The starting design was a nanobody, a single antibody domain of 114 residues, set against a largely helical surface of a cyclic-phosphate processing receiver domain-containing protein from Aliarcobacter. The structures described here were computed, and each effect on binding came from a calculated assessment of the interface, not from an experiment. Residues are numbered sequentially along each chain, with no antibody numbering scheme.

Target sequence: MKNKLYLDDVRKLPDDSYFLVRSYEEAVNHVKENGIPSFISFDHDLGLDENNQLAKTGFDFAKWLVEMDIDNIFLFPKNFSFYVHSSNSVGKENIHSYLTNYLKFKNTK

Starting nanobody: QVQLVESGGGLVQAGGSLRLSCAASGSIDSAPIYGWYRQAPGKQRELVAAISAKGNAKYADSVKGRFTLSRDNAKNTVYLQMNSLKPEDTAVYYCNVFLSGIYWGQGTQVTVSS

Structure prediction before any mutation:
Amino acid sequence: MKNKLYLDDVRKLPDDSYFLVRSYEEAVNHVKENGIPSFISFDHDLGLDENNQLAKTGFDFAKWLVEMDIDNIFLFPKNFSFYVHSSNSVGKENIHSYLTNYLKFKNTK
Amino acid sequence: QVQLVESGGGLVQAGGSLRLSCAASGSIDSAPIYGWYRQAPGKQRELVAAISAKGNAKYADSVKGRFTLSRDNAKNTVYLQMNSLKPEDTAVYYCNVFLSGIYWGQGTQVTVSS
């Protein structure tokens, strides 16, 4: 059974069906250990890193996932779907457009 | 920033070939993912080919086996070799070196006559 992933640096989980990751690095490590989940809910803004610089974003994670799929390292499951729960309208649109365009493009249909 | 110059489009008969180029210049910190998109009249822009920093490429089913994407990281340039062209391939073709921002270049027109 594929897991649901929730990427957010501060929010509580919406329910207990999600695995929570609090950073880009945690999300990447989750995928390295478990593969790409069947569902991911993305935030865009993930706060500051350990050096008080802007952390890598949910968009950076979306880009990383696509690169992994192109390189055949970690593949999107056939029934992969996602949601973007970010209040950052530009970040939300970037993630949504990027993944929607990529998923239409790949031959999982 | 980054400037993208698409070239190599034109008018070709069905079954013919064209080679598109996309030269990227400006502040490029690494070898990014490149994508080729196309937009036919009255249709939404669609991604048809993408190539990773490592040089691995994926293609839309509609162009698989006919289009080949390659890159020259030293020149920050990607090439789309389009063979066995069909009238359905008629579109303006755009490249994009990353997905930050909303800006697109002028594109290059490909017209395939039957």
């Amino acid at each position: 059974m594929k897991n649901k992933l929730y990427l957010d640096d501060v929010r509580k989980l919406p329910d207990d069906s999600y695995f929570l990751v609090r950073s880009y690095e945690e999300a990447v490590n989750h995928v390295k250990e478990n593969g790409i989940p069947s569902f991911i809910s993305f935030d865009h803004d993930l706060g500051l890193d350990e050096n008080n610089q802007l952390a890598k974003t949910g968009f950076d994670f979306a880009k990383w996932l696509v690169e992994m799929d192109i390189d055949n390292i970690f593949l999107f499951p056939k029934n992969f779907s996602f949601y973007v729960h970010s209040s950052n309208s530009v970040g939300k649109e970037n993630i949504h457009s990027y993944l929607t365009n990529y998923l239409k493009f790949k031959n999982t249909k | 920033q980054v400037q993208l110059v698409e070239s190599g489009g034109g008018l070709v008969q069905a079954g013919g070939s064209l080679r598109l180029s996309c030269a990227a210049s400006g502040s490029i910190d690494s070898a990014p993912i490149y994508g080729w998109y196309r937009q036919a009249p009255g249709k939404q822009r669609e991604l048809v080919a993408a190539i990773s920093a490592k040089g691995n490429a994926k293609y839309a089913d509609s162009v698989k086996g006919r289009f080949t994407l390659s890159r020259d990281n030293a020149k920050n340039t990607v090439y789309l070799q389009m063979n066995s062209l069909k009238p359905e391939d008629t579109a303006v073709y755009y490249c994009n070196v990353f997905l930050s921002g909303i800006y697109w270049g002028q594109g290059t027109q490909v017209t395939v006559s039957s």

In the nanobody's CDR2 loop, Ser52 and Asn56 hydrogen-bonded to target Asp71, while Lys58 formed a salt bridge with target Asp69. Ile33 of CDR1 rested against target Glu67 and Ile70, and Leu99 of CDR3 against target Tyr98. Nanobody Leu47, Ala50 and Ala60 gathered around target Phe105. This design served as the first lead, and every swap was made in the nanobody.

The first step changed Ser52 to Leu and Ala53 to Ile, both in CDR2. Besides bonding to target Asp71, the serine lay against Ile70; the alanine only grazed Glu67. The variant was a far poorer predicted binder and could not be placed reliably on the target. Leucine cannot replace a hydroxyl's hydrogen bond, and either larger side chain may have crowded the helix.

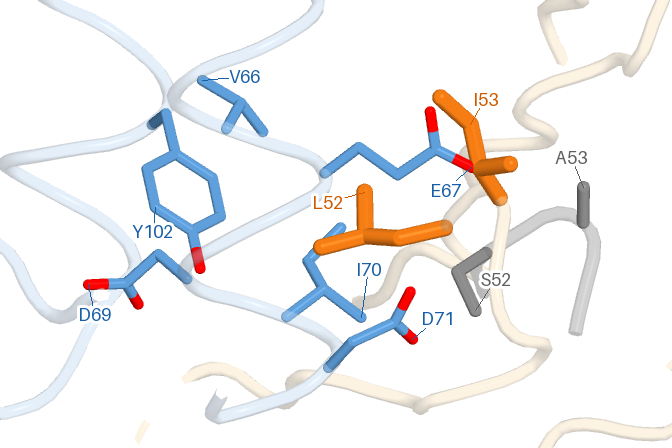
Ser52 to Leu and Ala53 to Ile, laid onto the earlier pose near target Glu67, Ile70 and Asp71, with old side chains gray, new ones orange and target residues blue. Dashes in these pictures mark polar contacts in a single prediction; the text counts only contacts that most of the models share.

The next step changed Pro32 to Gly in CDR1 and Phe98 to Asp in CDR3. Neither original residue touched the target consistently. Together the swaps were predicted to boost binding, and the variant became the current lead. Gly32 still made no lasting contact, but Asp98 lay against target Lys63. A negative charge near lysine may have helped, as may the backbone freedom of glycine; the two effects could not be separated.

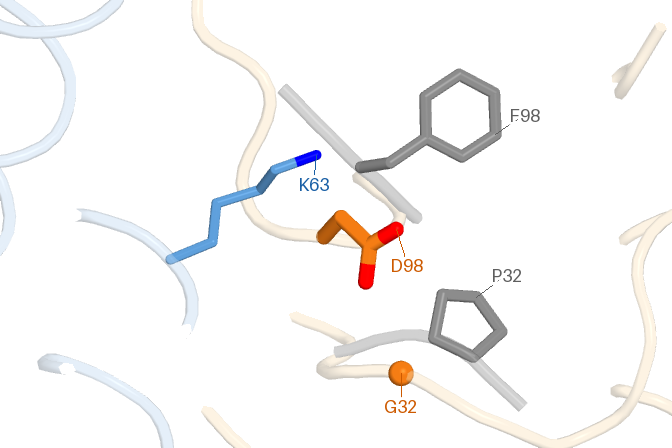
Phe98 to Asp and Pro32 to Gly, with target Lys63.

Ile28 to Val in CDR1 was then paired with Lys54 to Ser in CDR2. The isoleucine had no regular contact with the target, whereas the lysine leaned on Asp71. Predicted binding was essentially unchanged, and the lead stood. Val28 remained off the interface and Ser54 just brushed target Asp71, suggesting that the lysine had contributed little despite its complementary charge.

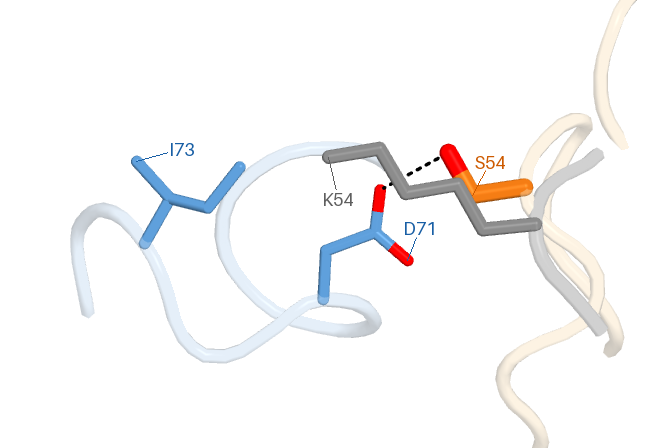
Lys54 to Ser, with target Asp71 and Ile73.

A single swap, Ile102 to Val, shortened a CDR3 side chain that rested on target Asn94. It made no appreciable difference to predicted binding and was not kept. Valine scarcely reached the asparagine, so close contact there seemed to matter little in this lead.

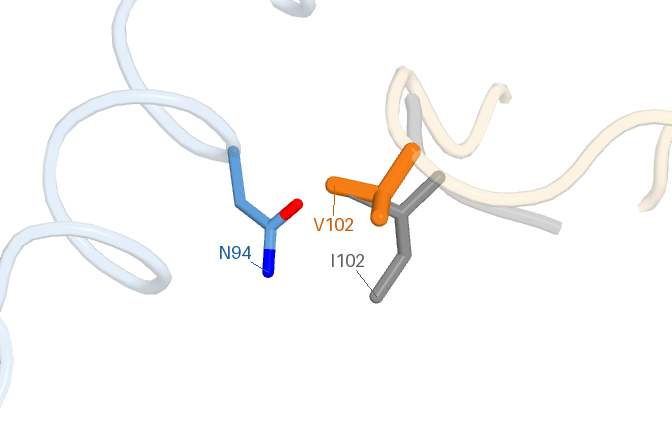
Ile102 to Val, with target Asn94.

Another step combined Ser52 to Val, at the site contacting target Ile70 and Asp71, with Gly101 to Thr, at a CDR3 site without consistent contact. The pair was predicted to diminish binding sharply, and no dependable pose emerged. Even compact valine lacks the hydroxyl that bonded to Asp71, although threonine might also have restricted the shape of CDR3.

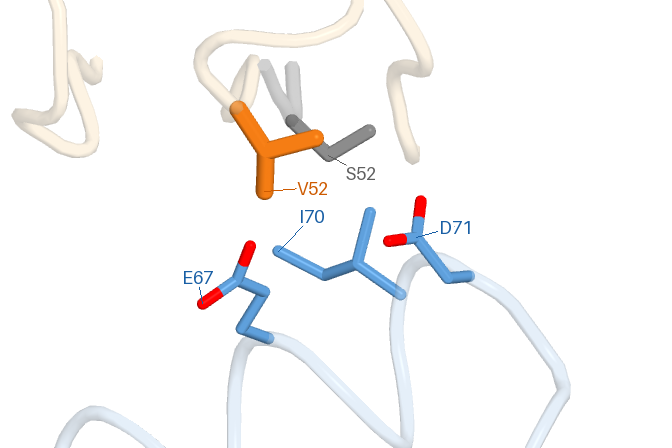
Ser52 to Val, with target Glu67, Ile70 and Asp71.

Next came Ala53 to Ser and Leu99 to Tyr. The alanine had been at the fringe of target Glu67, and the leucine against target Tyr98. The result was a better predicted binder and took over as the current lead. Ser53 hydrogen-bonded to target Glu67 through both side chain and backbone, and the backbone of Tyr99 bonded to target Lys63. Nanobody Ser52 also settled against Glu67 and Asp98 gained packing and a hydrogen bond with target Tyr98, while Ala50 left target Phe105. A small hydrogen-bond donor plausibly suited the glutamate, but the gain belonged to the pair.

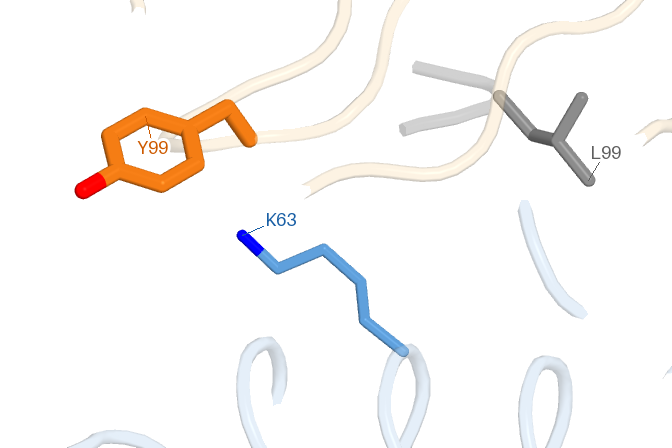
Leu99 to Tyr, with target Lys63 and the old binder laid onto the new pose.

Tyr59 to Lys altered a CDR2 residue that only skimmed target Phe105. This swap was predicted to diminish binding and was dropped. Lysine made the same glancing contact; elsewhere, nanobody Gln44 gained a hydrogen bond to target Lys104 and Ile33 lost touch with target Ile70. The contacts gave no clear explanation, though the tyrosine may have supported the nanobody's own structure.

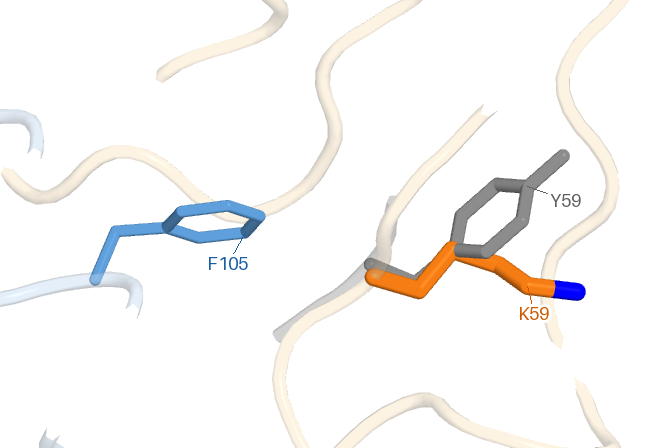
Tyr59 to Lys, with target Phe105.

The following step changed Asn56 to Ser and Gly101 to Ser. The asparagine hydrogen-bonded to target Asp71, and the glycine now lay just within reach of target Phe59. A poorer predicted binder resulted, so the lead stayed. Ser56 preserved the bond and nestled against target Ile70 and Asp71, while Ser101 grazed target Asn94. Nanobody Asp98, however, lost its hold on target Tyr98, hinting that a shift in CDR3 was responsible.

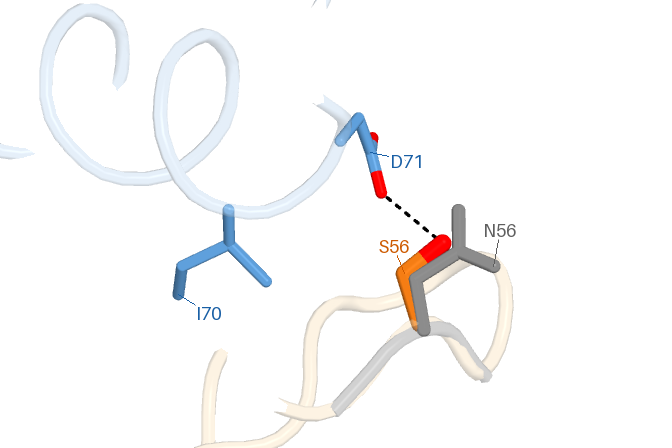
Asn56 to Ser, with target Ile70 and Asp71.

Ile33 to His was tried with Tyr59 to Leu. In the current lead, Ile33 lay across target Val66, Glu67 and Ile70, and Tyr59 still skimmed target Phe105. The combination was predicted to diminish binding and was set aside. His33 stayed against Val66 and Ile70 and hydrogen-bonded to target Glu67 and Tyr98, but nanobody Ser52 lost contact with Glu67. Leu59 touched Phe105 as lightly as before. Since replacing Tyr59 alone had already carried a cost, the histidine was not necessarily at fault.

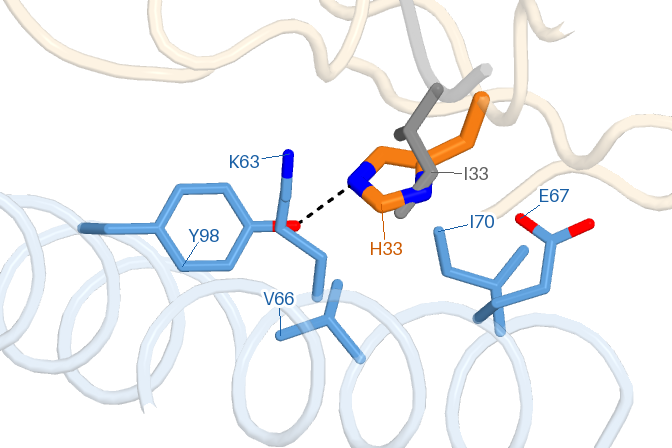
Ile33 to His, with target Lys63, Val66, Glu67, Ile70 and Tyr98.

Ile33 to Lys and Asp98 to Thr followed, replacing the isoleucine on target Val66, Glu67 and Ile70 and the aspartate that touched target Lys63 and bonded to Tyr98. Predicted binding stayed about level, and neither swap was retained. Lys33 lay against target Lys63 and Glu67, and nanobody Ser52 again lost Glu67. Thr98 gave up the hydrogen bond but touched target Phe59 as well as Lys63 and Tyr98. Gains and losses may have cancelled.

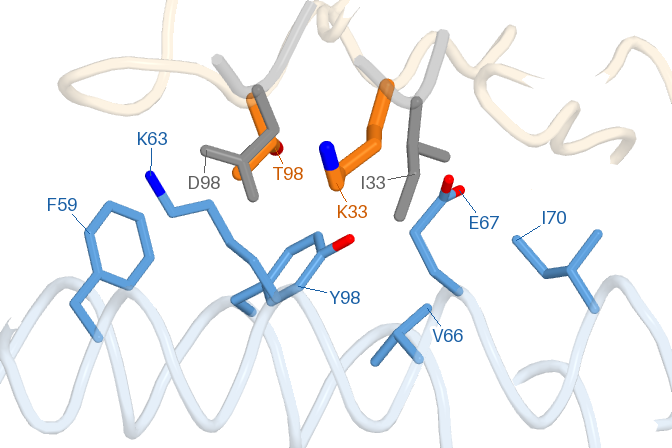
Ile33 to Lys and Asp98 to Thr, with target Phe59, Lys63, Val66, Glu67, Ile70 and Tyr98.

Asn56 to Lys and Gly101 to Trp then lengthened the residue bonded to target Asp71 and put a large ring at the site grazing target Phe59. The variant was a poorer predicted binder and went no further. Lys56 touched Asp71 without hydrogen-bonding to it. Trp101 met target Glu93 and bonded to Asn94, and nanobody Ala50 regained target Phe105. Against that, nanobody Tyr37 lost a contact with target Asn101, and Asp98 its bond to target Tyr98. The new contacts apparently did not repay those disturbed.

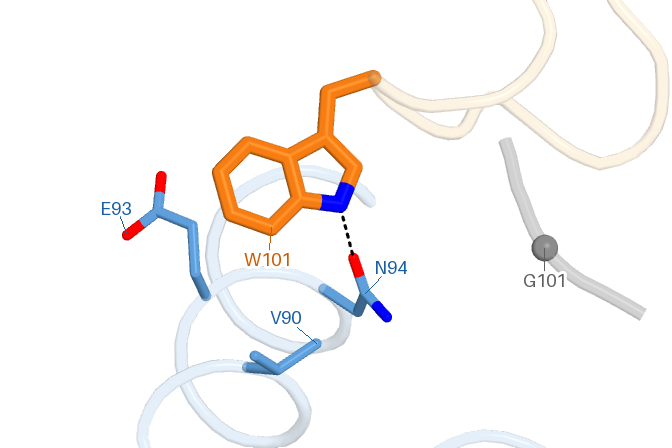
Gly101 to Trp, with target Val90, Glu93 and Asn94 and the old binder laid onto the new pose.

Two CDR2 swaps came next, Asn56 to Gln and Lys58 to Tyr. Asn56 bonded to target Asp71. Lys58, beyond its salt bridge, hydrogen-bonded to the backbone of target Asp69 and to Asn72, and lay along Ile70 and Phe105, close to the like charge of Lys106. Together these swaps were predicted to diminish binding greatly, leaving no trustworthy pose. Loss of the lysine's network was a likely cause, since tyrosine cannot form a salt bridge, but the longer glutamine may have contributed.

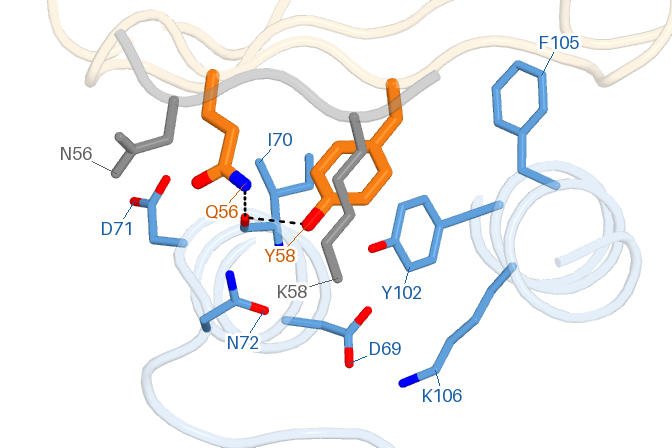
Lys58 to Tyr and Asn56 to Gln, with target residues including Asp69, Asp71, Asn72 and Phe105.

Another step introduced aromatic rings through Ile33 to Phe and Lys54 to Tyr. The isoleucine covered target Val66, Glu67 and Ile70; the lysine by now only brushed Glu67, Asp71 and Ile73. This variant was a much poorer predicted binder and was discarded. Phe33 met target Val66, Ile70 and Tyr98 but not Glu67. Tyr54 and nanobody Asn56 pressed against target Asp71, and Ala50 returned to target Phe105. Added bulk beside the acidic residues may have been unfavorable, but the contacts did not account for so large a drop.

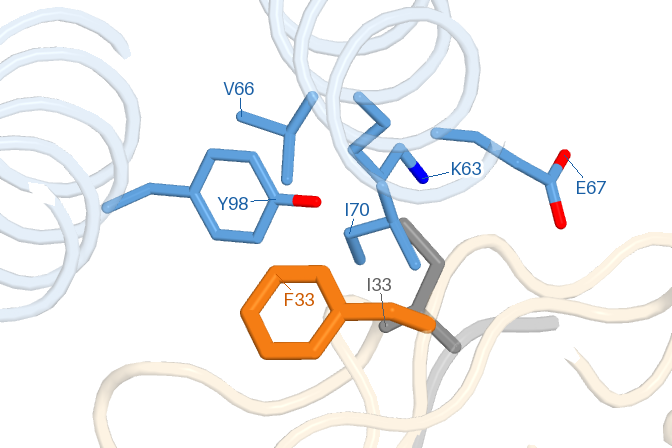
Ile33 to Phe, with target Lys63, Val66, Glu67, Ile70 and Tyr98.

Ser52 to Tyr was combined with Tyr59 to Pro. The serine sat against target Glu67 and Ile70 and bonded to Asp71, while the tyrosine lay at the edge of target Phe105. The outcome was a far poorer predicted binder whose position on the target was uncertain. A ring probably could not fit the serine's space, and proline may have distorted the strand leaving CDR2.

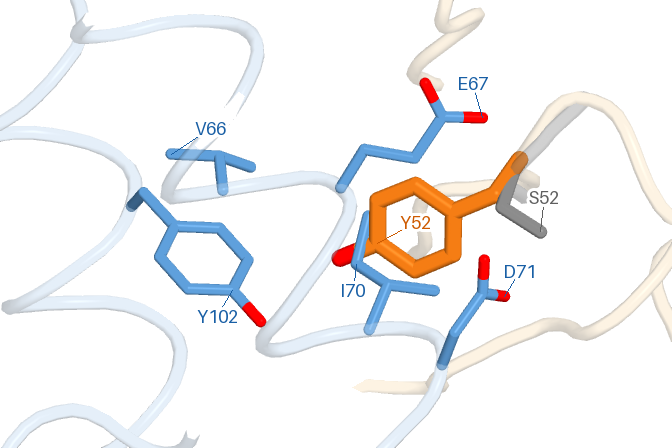
Ser52 to Tyr, laid onto the earlier pose near target Glu67, Ile70 and Asp71.

Asp98 to Met was tested alone, replacing the CDR3 residue that lay against target Lys63 and Tyr98 and hydrogen-bonded to the latter. The swap was predicted to boost binding greatly, making this variant the current lead. Met98 fitted among target Phe59, Ala62, Lys63 and Tyr98. The backbone of nanobody Ala31 bonded to target Lys63, Ile33 traded target Ile70 for Lys63, and Gln44 bonded to target Lys104, while Asp61 lost a contact with target Lys109. Methionine's flexible, nonpolar chain probably filled this largely hydrophobic site better than short aspartate or threonine. Hydrophobicity alone seemed insufficient, as the original, more rigid phenylalanine had not engaged the site in the starting design.

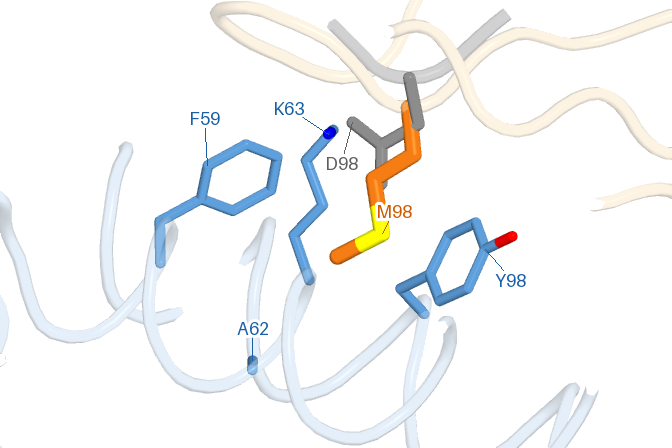
Asp98 to Met, with target Phe59, Ala62, Lys63 and Tyr98.

Ser52 to Arg and Ser53 to Asn then replaced the CDR2 serines that hydrogen-bonded to target Asp71 and Glu67, respectively. The pair was predicted to diminish binding severely, and no reliable pose was found, so the lead stood. Although arginine complements acidic residues in charge, there was probably too little room for it. Every replacement of Ser52 had been larger and had fared similarly, though each came with a second swap.

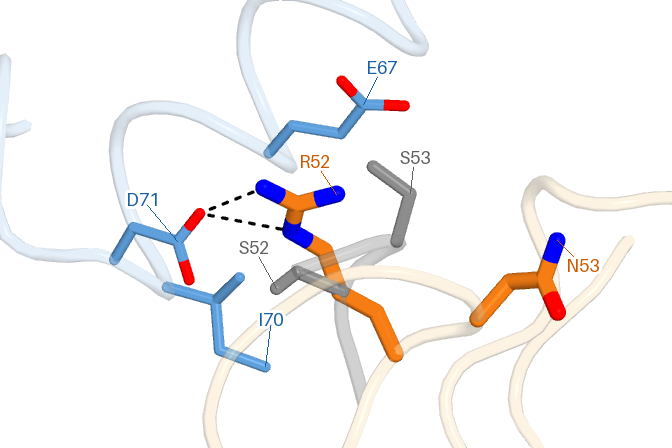
Ser52 to Arg and Ser53 to Asn, with target Glu67, Ile70 and Asp71.

The best design overall carried Pro32 to Gly, Ala53 to Ser, Leu99 to Tyr and, by way of aspartate, Phe98 to Met. It was a far better predicted binder than the start, and its interface was modelled with confidence.

Final nanobody: QVQLVESGGGLVQAGGSLRLSCAASGSIDSAGIYGWYRQAPGKQRELVAAISSKGNAKYADSVKGRFTLSRDNAKNTVYLQMNSLKPEDTAVYYCNVMYSGIYWGQGTQVTVSS

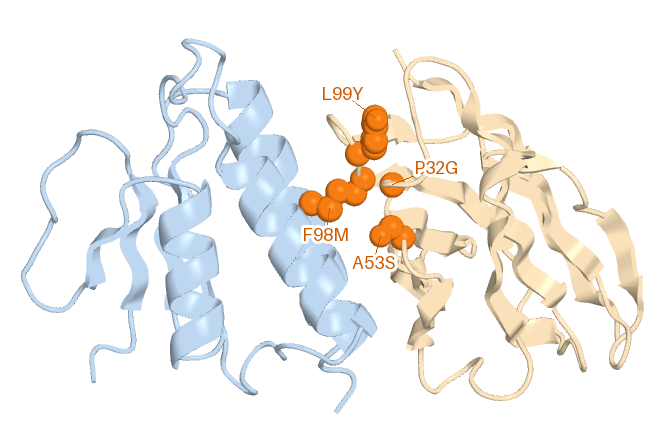
The final complex, with the target pale blue, the nanobody pale orange and side chains that differ from the start as orange spheres.

The predictions favored a binder that met two kinds of surface. The site formed by target Phe59, Ala62, Lys63 and Tyr98 preferred a flexible nonpolar side chain, with methionine at nanobody position 98 giving the clearest single gain. The acidic stretch of target Glu67, Asp69 and Asp71 favored compact hydrogen-bond donors, Ser52, Ser53 and Asn56, together with the long, positive Lys58, although that evidence came from paired swaps. Around these, nanobody Ile33 covered target Lys63, Val66 and Glu67, while Leu47 and Ala60 rested on target Phe105.

The predictions argued against enlarging nanobody Ser52, giving up Lys58, or placing aromatic rings at positions 33 and 54 together. They also favored keeping nanobody Tyr59 and, less certainly, Gly101, despite their slight contact with the target. Trimming nanobody residues 28, 54 and 102 changed little, and extra contacts brought no predicted benefit when they came at the expense of established ones.